# Substitutions in a minibinder against an HTH lysR-type domain-containing protein

The target is an HTH lysR-type domain-containing protein from Pseudomonadota.

Target sequence: MARPIRNINSIQVFNITSETGNVTRAAQLMNISQSSVSYHIKKLESDLGYRLFRRGKHGLTLTEEGLELSRHVERGLNMIQAGLDRVATQTGSIRIALLPMFSSRWLSSRLGNLMEQHADMRLSMHNHNNNYTRMPDPANFADVGIQWGTGDWKGFEVPPLWPESMALVCSPAYLEAHPIKTAKDVYDCTLLHVDDTGMWEEWFALNAMSLKSTQPQMMLEDRHFQLSSTINGLGMSLFAAWLVRDELESGVLVSPFRSNFETSYAYHLVLPEVEEQPVHVRKFRDWLLRIR

Starting binder sequence: GFRDDLKEARRKLREFKKFAKKHPDAAWLNSPVAILEKLVNNFELKINEGDVEDSEAYRRAVQRIMKIIERVMRAIEKQ

In silico complex, binder last:
């Protein structure tokens, strides 16, 4: 059972002062006197038993204790404010954690349909690096997310978005320099990864082979960088076939085998487990699963 | 060990095939079950060859797909 927070006003003053580094500016933002700001800071420091600010060469700066407190306070107050904002709106605001390539290649052409069906819905879309389910506080980042993987994320409701058919791809120039006639020839290639090595491990396992740690490989930051690198001949990649349809049709990318194989990986809608999802979250989920 | 994990995977594969037959409206289960069967067969091959590193990789792949199928089955049963 959590104890009541008895210094909430002083904590709010502390948060603003931490952001401004300036008592005068904090007083202006809060519409209170400078002496009131100083009083609240001193009271909080007295109650905690240590200083939160020091006078530095460049003005007011946080102590080590102040910095630790400010990270927690900022997160907590932001969560409270988000809750107040959601209560205050009647239109159903939703925050969505998205992957950039999913957004650009799939979602963007379908947003008009969403807005026609749910004209009162307000969307806040935030990119993540396929790490939404591993964030310290996923609910603070977004109400729902799109994440790539096998769907085994504890603490989340994870309906599959659609089954994935995968293509092994490279540039035509890369294939000419690294001829591939059988799956074993892939051992002579540089493998490009995003997130982890699991998708390549599965590809090798489906071919009765194993990914070797000695093989040339590179972990890239995201799917757009992976695509650009593959086009520029850096190595071999595995993509959901629909993601790279245009590149395959134009010949900018080629697939040395039949391009499609089935995988346990997919794009997933992920929702933090709660007793009941809010109406606007359910509307978005149902829309997305319907038009997939 | 690996042999015990293989036996469990084959037991689960039989359960999943039976479930898929009972739910023909869940035709999208057929693909994951087929993937699992291929991986389980390849897992057995690697165990028989005595390759510990390969067998670990196959164990992980088999376990991943089994979890997916179980999640899907639970979702179907809730409907």
């Amino acid at each position: 059972m959590a104890r009541p927070i008895r210094n909430i006003n002083s904590i709010q003053v502390f948060n603003i002062t931490s952001e401004t580094g300036n008592v005068t500016r904090a007083a202006q933002l809060m519409n209170i006197s400078q002496s009131s700001v100083s009083y609240h800071i001193k009271k909080l420091e007295s109650d905690l038993g240590y200083r939160l600010f020091r006078r530095g060469k460049h003005g007011l700066t946080l102590t080590e204790e102040g910095l630790e407190l400010s990270r927690h306070v900022e997160r907590g107050l932001n969560m409270i404010q988000a809750g107040l904002d959601r209560v205050a709106t009647q239109t159903g605001s939703i925050r969505i954690a998205l992957l950039p390539m999913f957004s650009s290649r799939w979602l963007s052409s379908r947003l008009g349909n969403l807005m026609e069906q749910h004209a009162d819905m307000r969307l806040s879309m935030h990119n993540h690096n396929n790490n939404y389910t591993r964030m310290p506080d996923p609910a603070n980042f977004a109400d729902v997310g799109i994440q790539w993987g096998t769907g085994d994320w504890k603490g989340f409701e994870v309906p599959p978005l659609w089954p994935e058919s995968m293509a092994l791809v490279c540039s035509p120039a890369y294939l000419e320099a690294h001829p591939i006639k059988t799956a074993k020839d892939v051992y002579d290639c540089t493998l490009l990864h995003v997130d982890d090595t699991g998708m390549w491990e599965e590809w090798f396992a489906l071919n009765a082979m194993s990914l070797k740690s000695t093989q040339p490989q590179m972990m890239l930051e995201d799917r757009h960088f992976q695509l650009s690198s593959t086009i520029n001949g850096l190595g071999m990649s595995l993509f959901a076939a629909w993601l790279v349809r245009d590149e395959l049709e134009s010949g900018v990318l080629v697939s040395p085998f039949r391009s499609n194989f089935e995988t346990s990986y997919a794009y997933h809608l992920v929702l933090p487990e709660v007793e009941e999802q809010p109406v606007h979250v359910r509307k978005f989920r149902d829309w997305l699963l319907r038009i997939r | 060990g690996f042999r015990d994990d293989l036996k469990e995977a084959r037991r689960k594969l039989r359960e999943f095939k039976k479930f898929a037959k009972k739910h023909p409206d869940a035709a999208w289960l057929n693909s994951p079950v087929a993937i699992l069967e291929k991986l389980v067969n390849n897992f057995e091959l690697k165990i028989n060859e005595g390759d510990v590193e390969d067998s670990e990789a196959y164990r992980r792949a088999v376990q991943r797909i089994m979890k997916i199928i179980e999640r899907v089955m639970r979702a179907i049963e809730k409907q």

All structures and effects on binding described here are computed, and none has been measured.

## Contacts around target A205 and E262

Y58E, in helix 3 of the binder, is a large predicted loss for binding relative to the starting sequence, which serves as the first working design. The tyrosine hydrogen-bonds to the backbone of target A205 and M209 and rests against target A205 and A208. With glutamate, the binder cannot be placed reliably on the target. A plausible reading is that a negative charge is poorly suited to this patch of methyl groups and backbone carbonyls. The substitution is dropped.

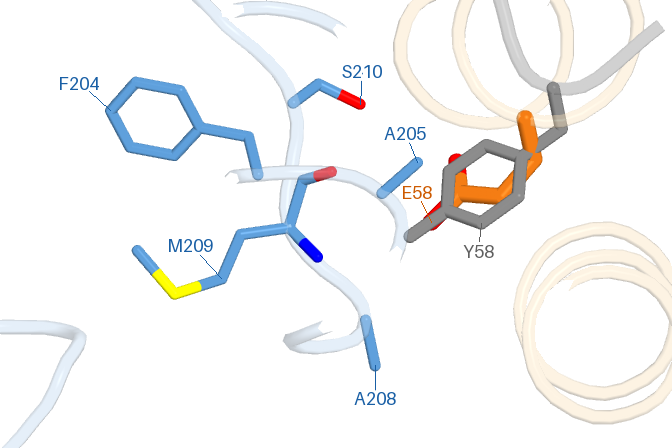
Binder Y58E beside target A205, A208 and M209, with the old side chain in gray, the new one in orange and target residues in blue. In every panel, a dashed line is a polar contact in that particular model; some don't hold up in repeat predictions, and the text doesn't count them.

For I35F+R60K, predicted binding moves sharply downward. Binder I35, in helix 2, lies against target loop residues E262 and T263, whereas binder R60, in helix 3, only grazes target E201. No dependable model of the new contacts emerges. The phenyl ring may be too bulky for the space that isoleucine fills, but the two substitutions are not tested separately, and neither is kept.

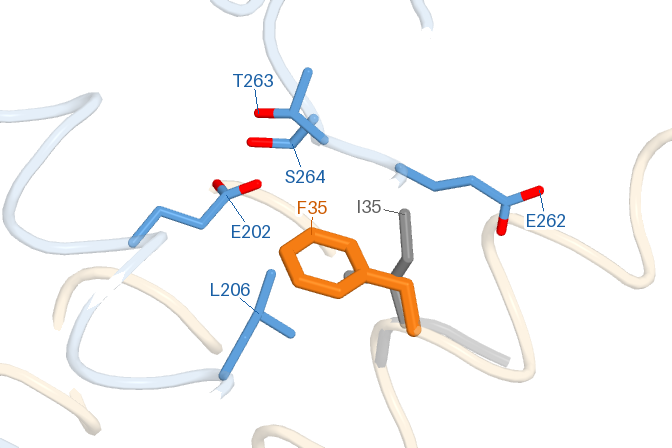
Binder I35F, overlaid on the earlier design's pose, near target L206, E262, T263 and S264.

The K46R variant's engagement with the target is expected to fade. Binder K46, in helix 2, donates a hydrogen bond to the backbone of target loop residue A208. Arginine preserves the positive charge, yet the binding arrangement becomes uncertain. Charge alone therefore seems insufficient, and the compact amine of lysine may fit better than a broad guanidinium group. Lysine stays.

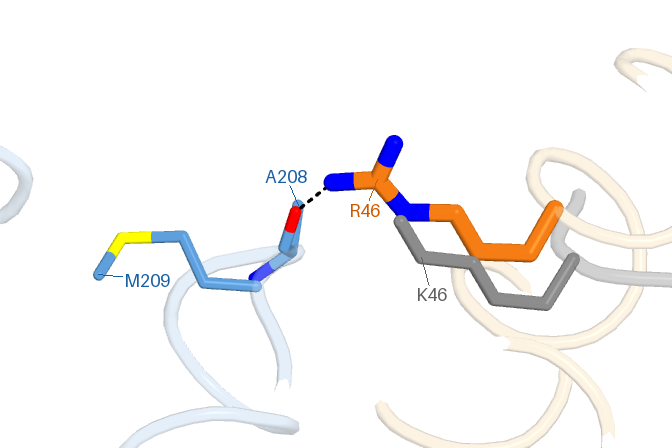
Binder K46R beside target A208 and M209.

Compared with the working design, K38E+N42W is predicted to bind far worse. Both positions lie in helix 2, where K38 leans on target L206, and N42 hydrogen-bonds to the backbone of target A205 while touching A208. The variant has no trustworthy placement. Tryptophan is unlikely to reproduce the close backbone contact of a small amide, although the charge reversal at position 38 could also be responsible. The pair is set aside.

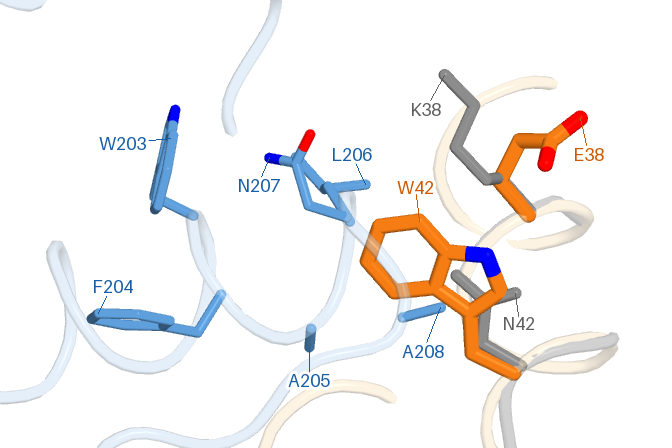
Binder K38E+N42W, superimposed on the earlier design's pose, with target A205, L206 and A208.

I35L+K38R is a computed loss for binding, although both substitutions are conservative. The original helix 2 residues meet target E262 and T263 (I35) and target L206 (K38), and the contacts of their replacements cannot be assigned. Since hydrophobicity and charge are preserved, side-chain shape probably matters at one or both positions. The working design is unchanged.

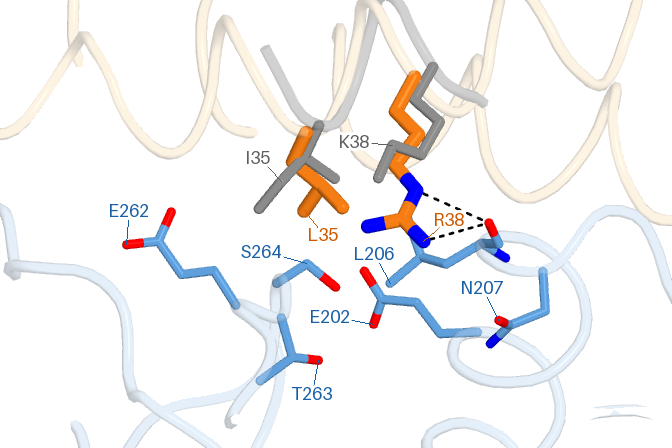
Binder I35L+K38R near target L206, E262 and T263.

## Contacts around the target's T150 and A208 loops

With R71F, the predicted direction for binding is steeply downward. From helix 3, binder R71 hydrogen-bonds to the backbone of target T150, G151 and V158 and lies along G151 and V158. The phenylalanine variant yields no convincing complex. Its ring offers packing surface but has neither charge nor hydrogen-bond donors, which suggests that the polar end of arginine matters here. Arginine is retained.

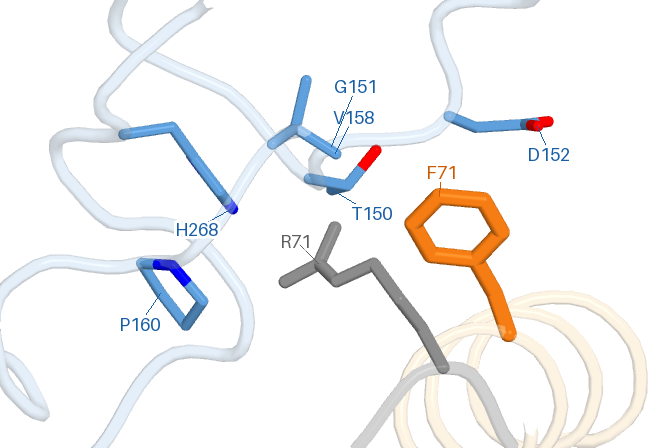
Binder R71F among target T150, G151, D152 and V158.

In the model, the K46M variant's engagement with the target fades greatly. Methionine is close to lysine in length but lacks the amine that bonds to the backbone of target A208, and the binder's position is left unresolved. Together with the milder setback for arginine, this suggests that a positively charged donor helps and that lysine supplies it best. K46M is not carried forward.

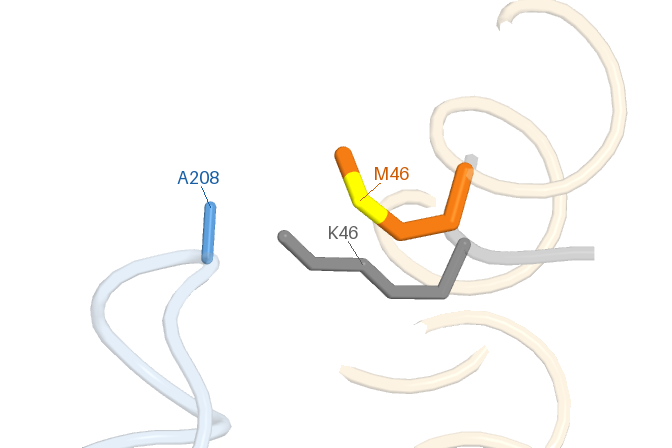
Binder K46M next to target A208.

Set against the working design, L39H+I68V has far worse predicted binding. Binder L39, in helix 2, covers the target's helical residues A205 and L206, and binder I68, in helix 3, touches target T150 and S264. Neither new side chain can be located with confidence. Histidine brings polarity to a nonpolar contact and valine shortens the reach toward the loops, so either could contribute. Both are discarded.

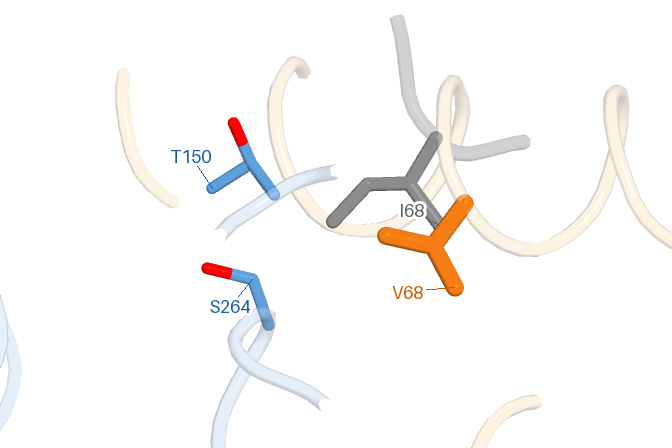
Binder I68V with target T150 and S264.

R71T amounts to a large loss for modelled binding. No reliable arrangement replaces the one in which arginine bonds to the backbone of target T150, G151 and V158. Threonine can form hydrogen bonds, but it is uncharged and probably too short to span the gap. Both substitutions at binder position 71 thus point to a need for length combined with a polar, positive tip, and R71 remains.

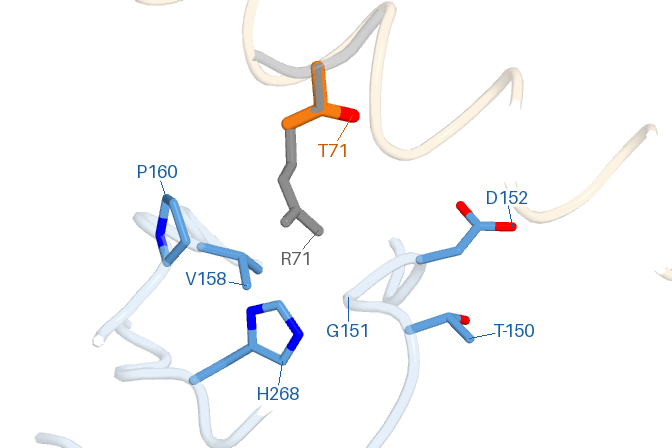
Binder R71T, laid onto the earlier design's pose, near target T150, G151, D152 and V158.

For K38L+Y58E, computed binding falls a long way. The substitutions replace the helix 2 lysine that meets target L206 and the helix 3 tyrosine that meets target A205, A208 and M209, and the resulting complex is poorly defined. Y58E is already highly unfavorable alone, so this variant reveals little about leucine at position 38. The starting sequence is still the working design.

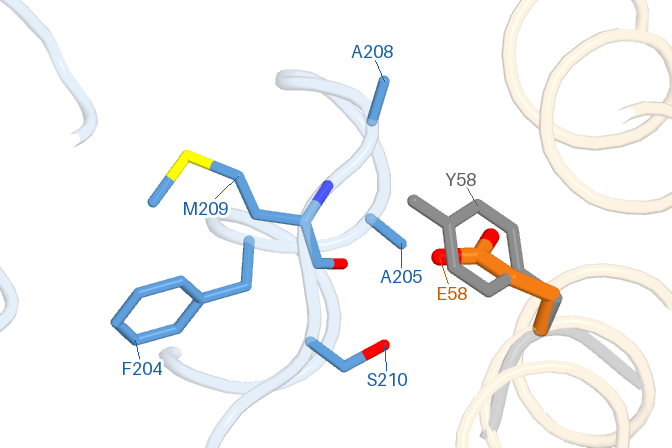
Binder Y58E, overlaid on the earlier design's pose, beside target A205, A208 and M209.

## The target's E262–S264 loop and A205–L206 patch

The A34R variant's engagement with the target is predicted to intensify greatly. Binder A34, in helix 2, makes no persistent contact with the target, whereas arginine forms a salt bridge with target E262. The long, positive side chain probably helps by reaching a carboxylate from a previously unused position. Elsewhere, binder I68 loses its contact with target S264. The A34R variant becomes the working design.

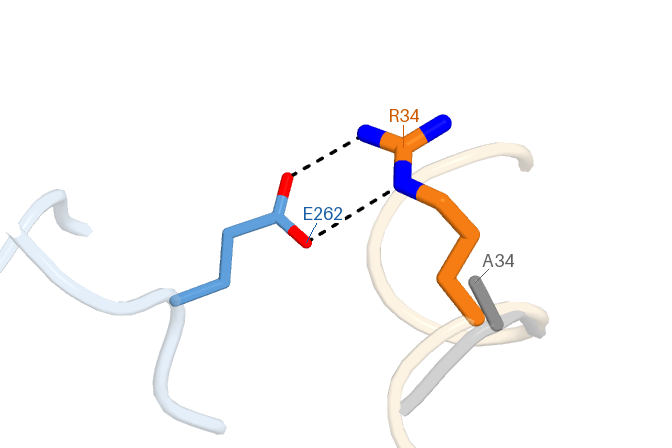
Binder A34R beside target E262.

Judged against this new working design, I68Q is predicted to bind better. The helix 3 isoleucine now touches only target T150, while glutamine lies against target S264 and hydrogen-bonds to its backbone. An amide plausibly suits this polar loop surface better than a purely hydrocarbon side chain does. A contact between binder S31 and target P163 disappears in the process. I68Q is carried forward with A34R.

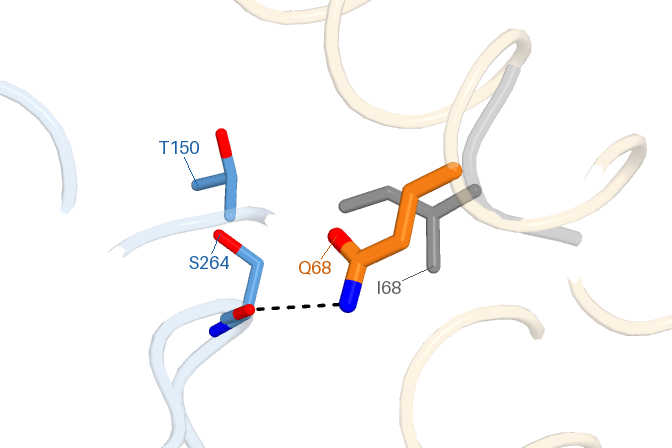
Binder I68Q with target T150 and S264.

K38F is a large predicted loss for binding. The helix 2 lysine rests on target L206, and although an aromatic ring might seem a natural partner for leucine, the variant settles into no credible binding arrangement. The known contact does not explain the result, though the flexibility or charge of lysine may matter. The working design keeps K38.

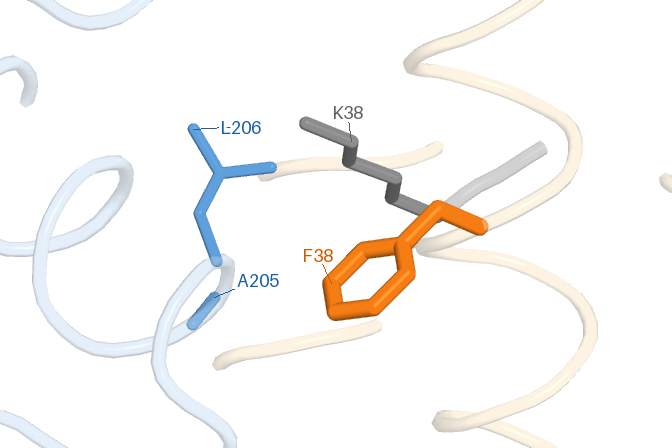
Binder K38F near target A205 and L206.

With P32L+Y58L, predicted binding moves sharply upward. Binder P32, in helix 2, has no stable contact with the target, whereas L32 sits against target S264. In helix 3, L58 keeps the packing against target A205 but gives up the tyrosine's hydrogen bonds to the backbone of A205 and M209. Elsewhere, binder W28 gains contact with target S264 and A266, binder K46 settles against target A208, and binder R71 loses its hydrogen bond and packing with target G151.

Replacing proline may let helix 2 seat differently, and leucine at position 58 preserves a nonpolar contact that glutamate would make poorly. Neither substitution is tested alone, so the credit cannot be assigned, but the tyrosine's hydrogen bonds appear dispensable in this combination. Both substitutions are kept.

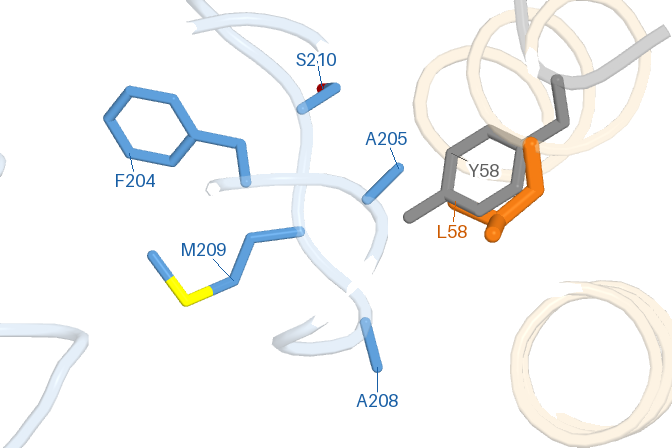
Binder Y58L beside target A205, A208 and M209.

## The whole interface

The best design overall is P32L+A34R+Y58L+I68Q. Its interface is modelled with confidence, and its predicted binding is far better than that of the starting sequence.

Final binder sequence: GFRDDLKEARRKLREFKKFAKKHPDAAWLNSLVRILEKLVNNFELKINEGDVEDSEALRRAVQRIMKQIERVMRAIEKQ

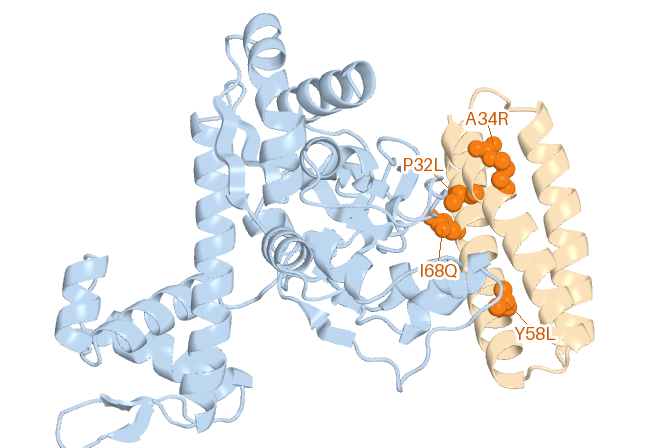
The final complex, with the target in pale blue, the binder in pale orange and the side chains of P32L, A34R, Y58L and I68Q as orange spheres.

Along the target's E262–S264 loop, the predictions favor a mixture of charge pairing, hydrogen bonding and packing. The binder supplies a long positive side chain at position 34 for target E262, an amide at 68 for the backbone of target S264 and T150, and nonpolar surface from W28, L32 and I35.

Around target A205–A208, they favor leucines at binder positions 39 and 58, lysine at 38 against target L206, and hydrogen bonds to the target backbone from N42 and K46. At binder position 71 they favor arginine, which in the final model bonds to the backbone of target T150 and pairs with target D152. Support for the residues at positions 32, 35, 39 and 42, and for leucine at 58, rests on contacts and paired substitutions, and support for W28 on contacts alone.

The predictions argue against glutamate at binder position 58, phenylalanine at 38, and side chains at 46 or 71 that give up a long, positively charged donor. Even a conservative exchange such as K46R is expected to cost binding, so shape deserves as much attention as charge.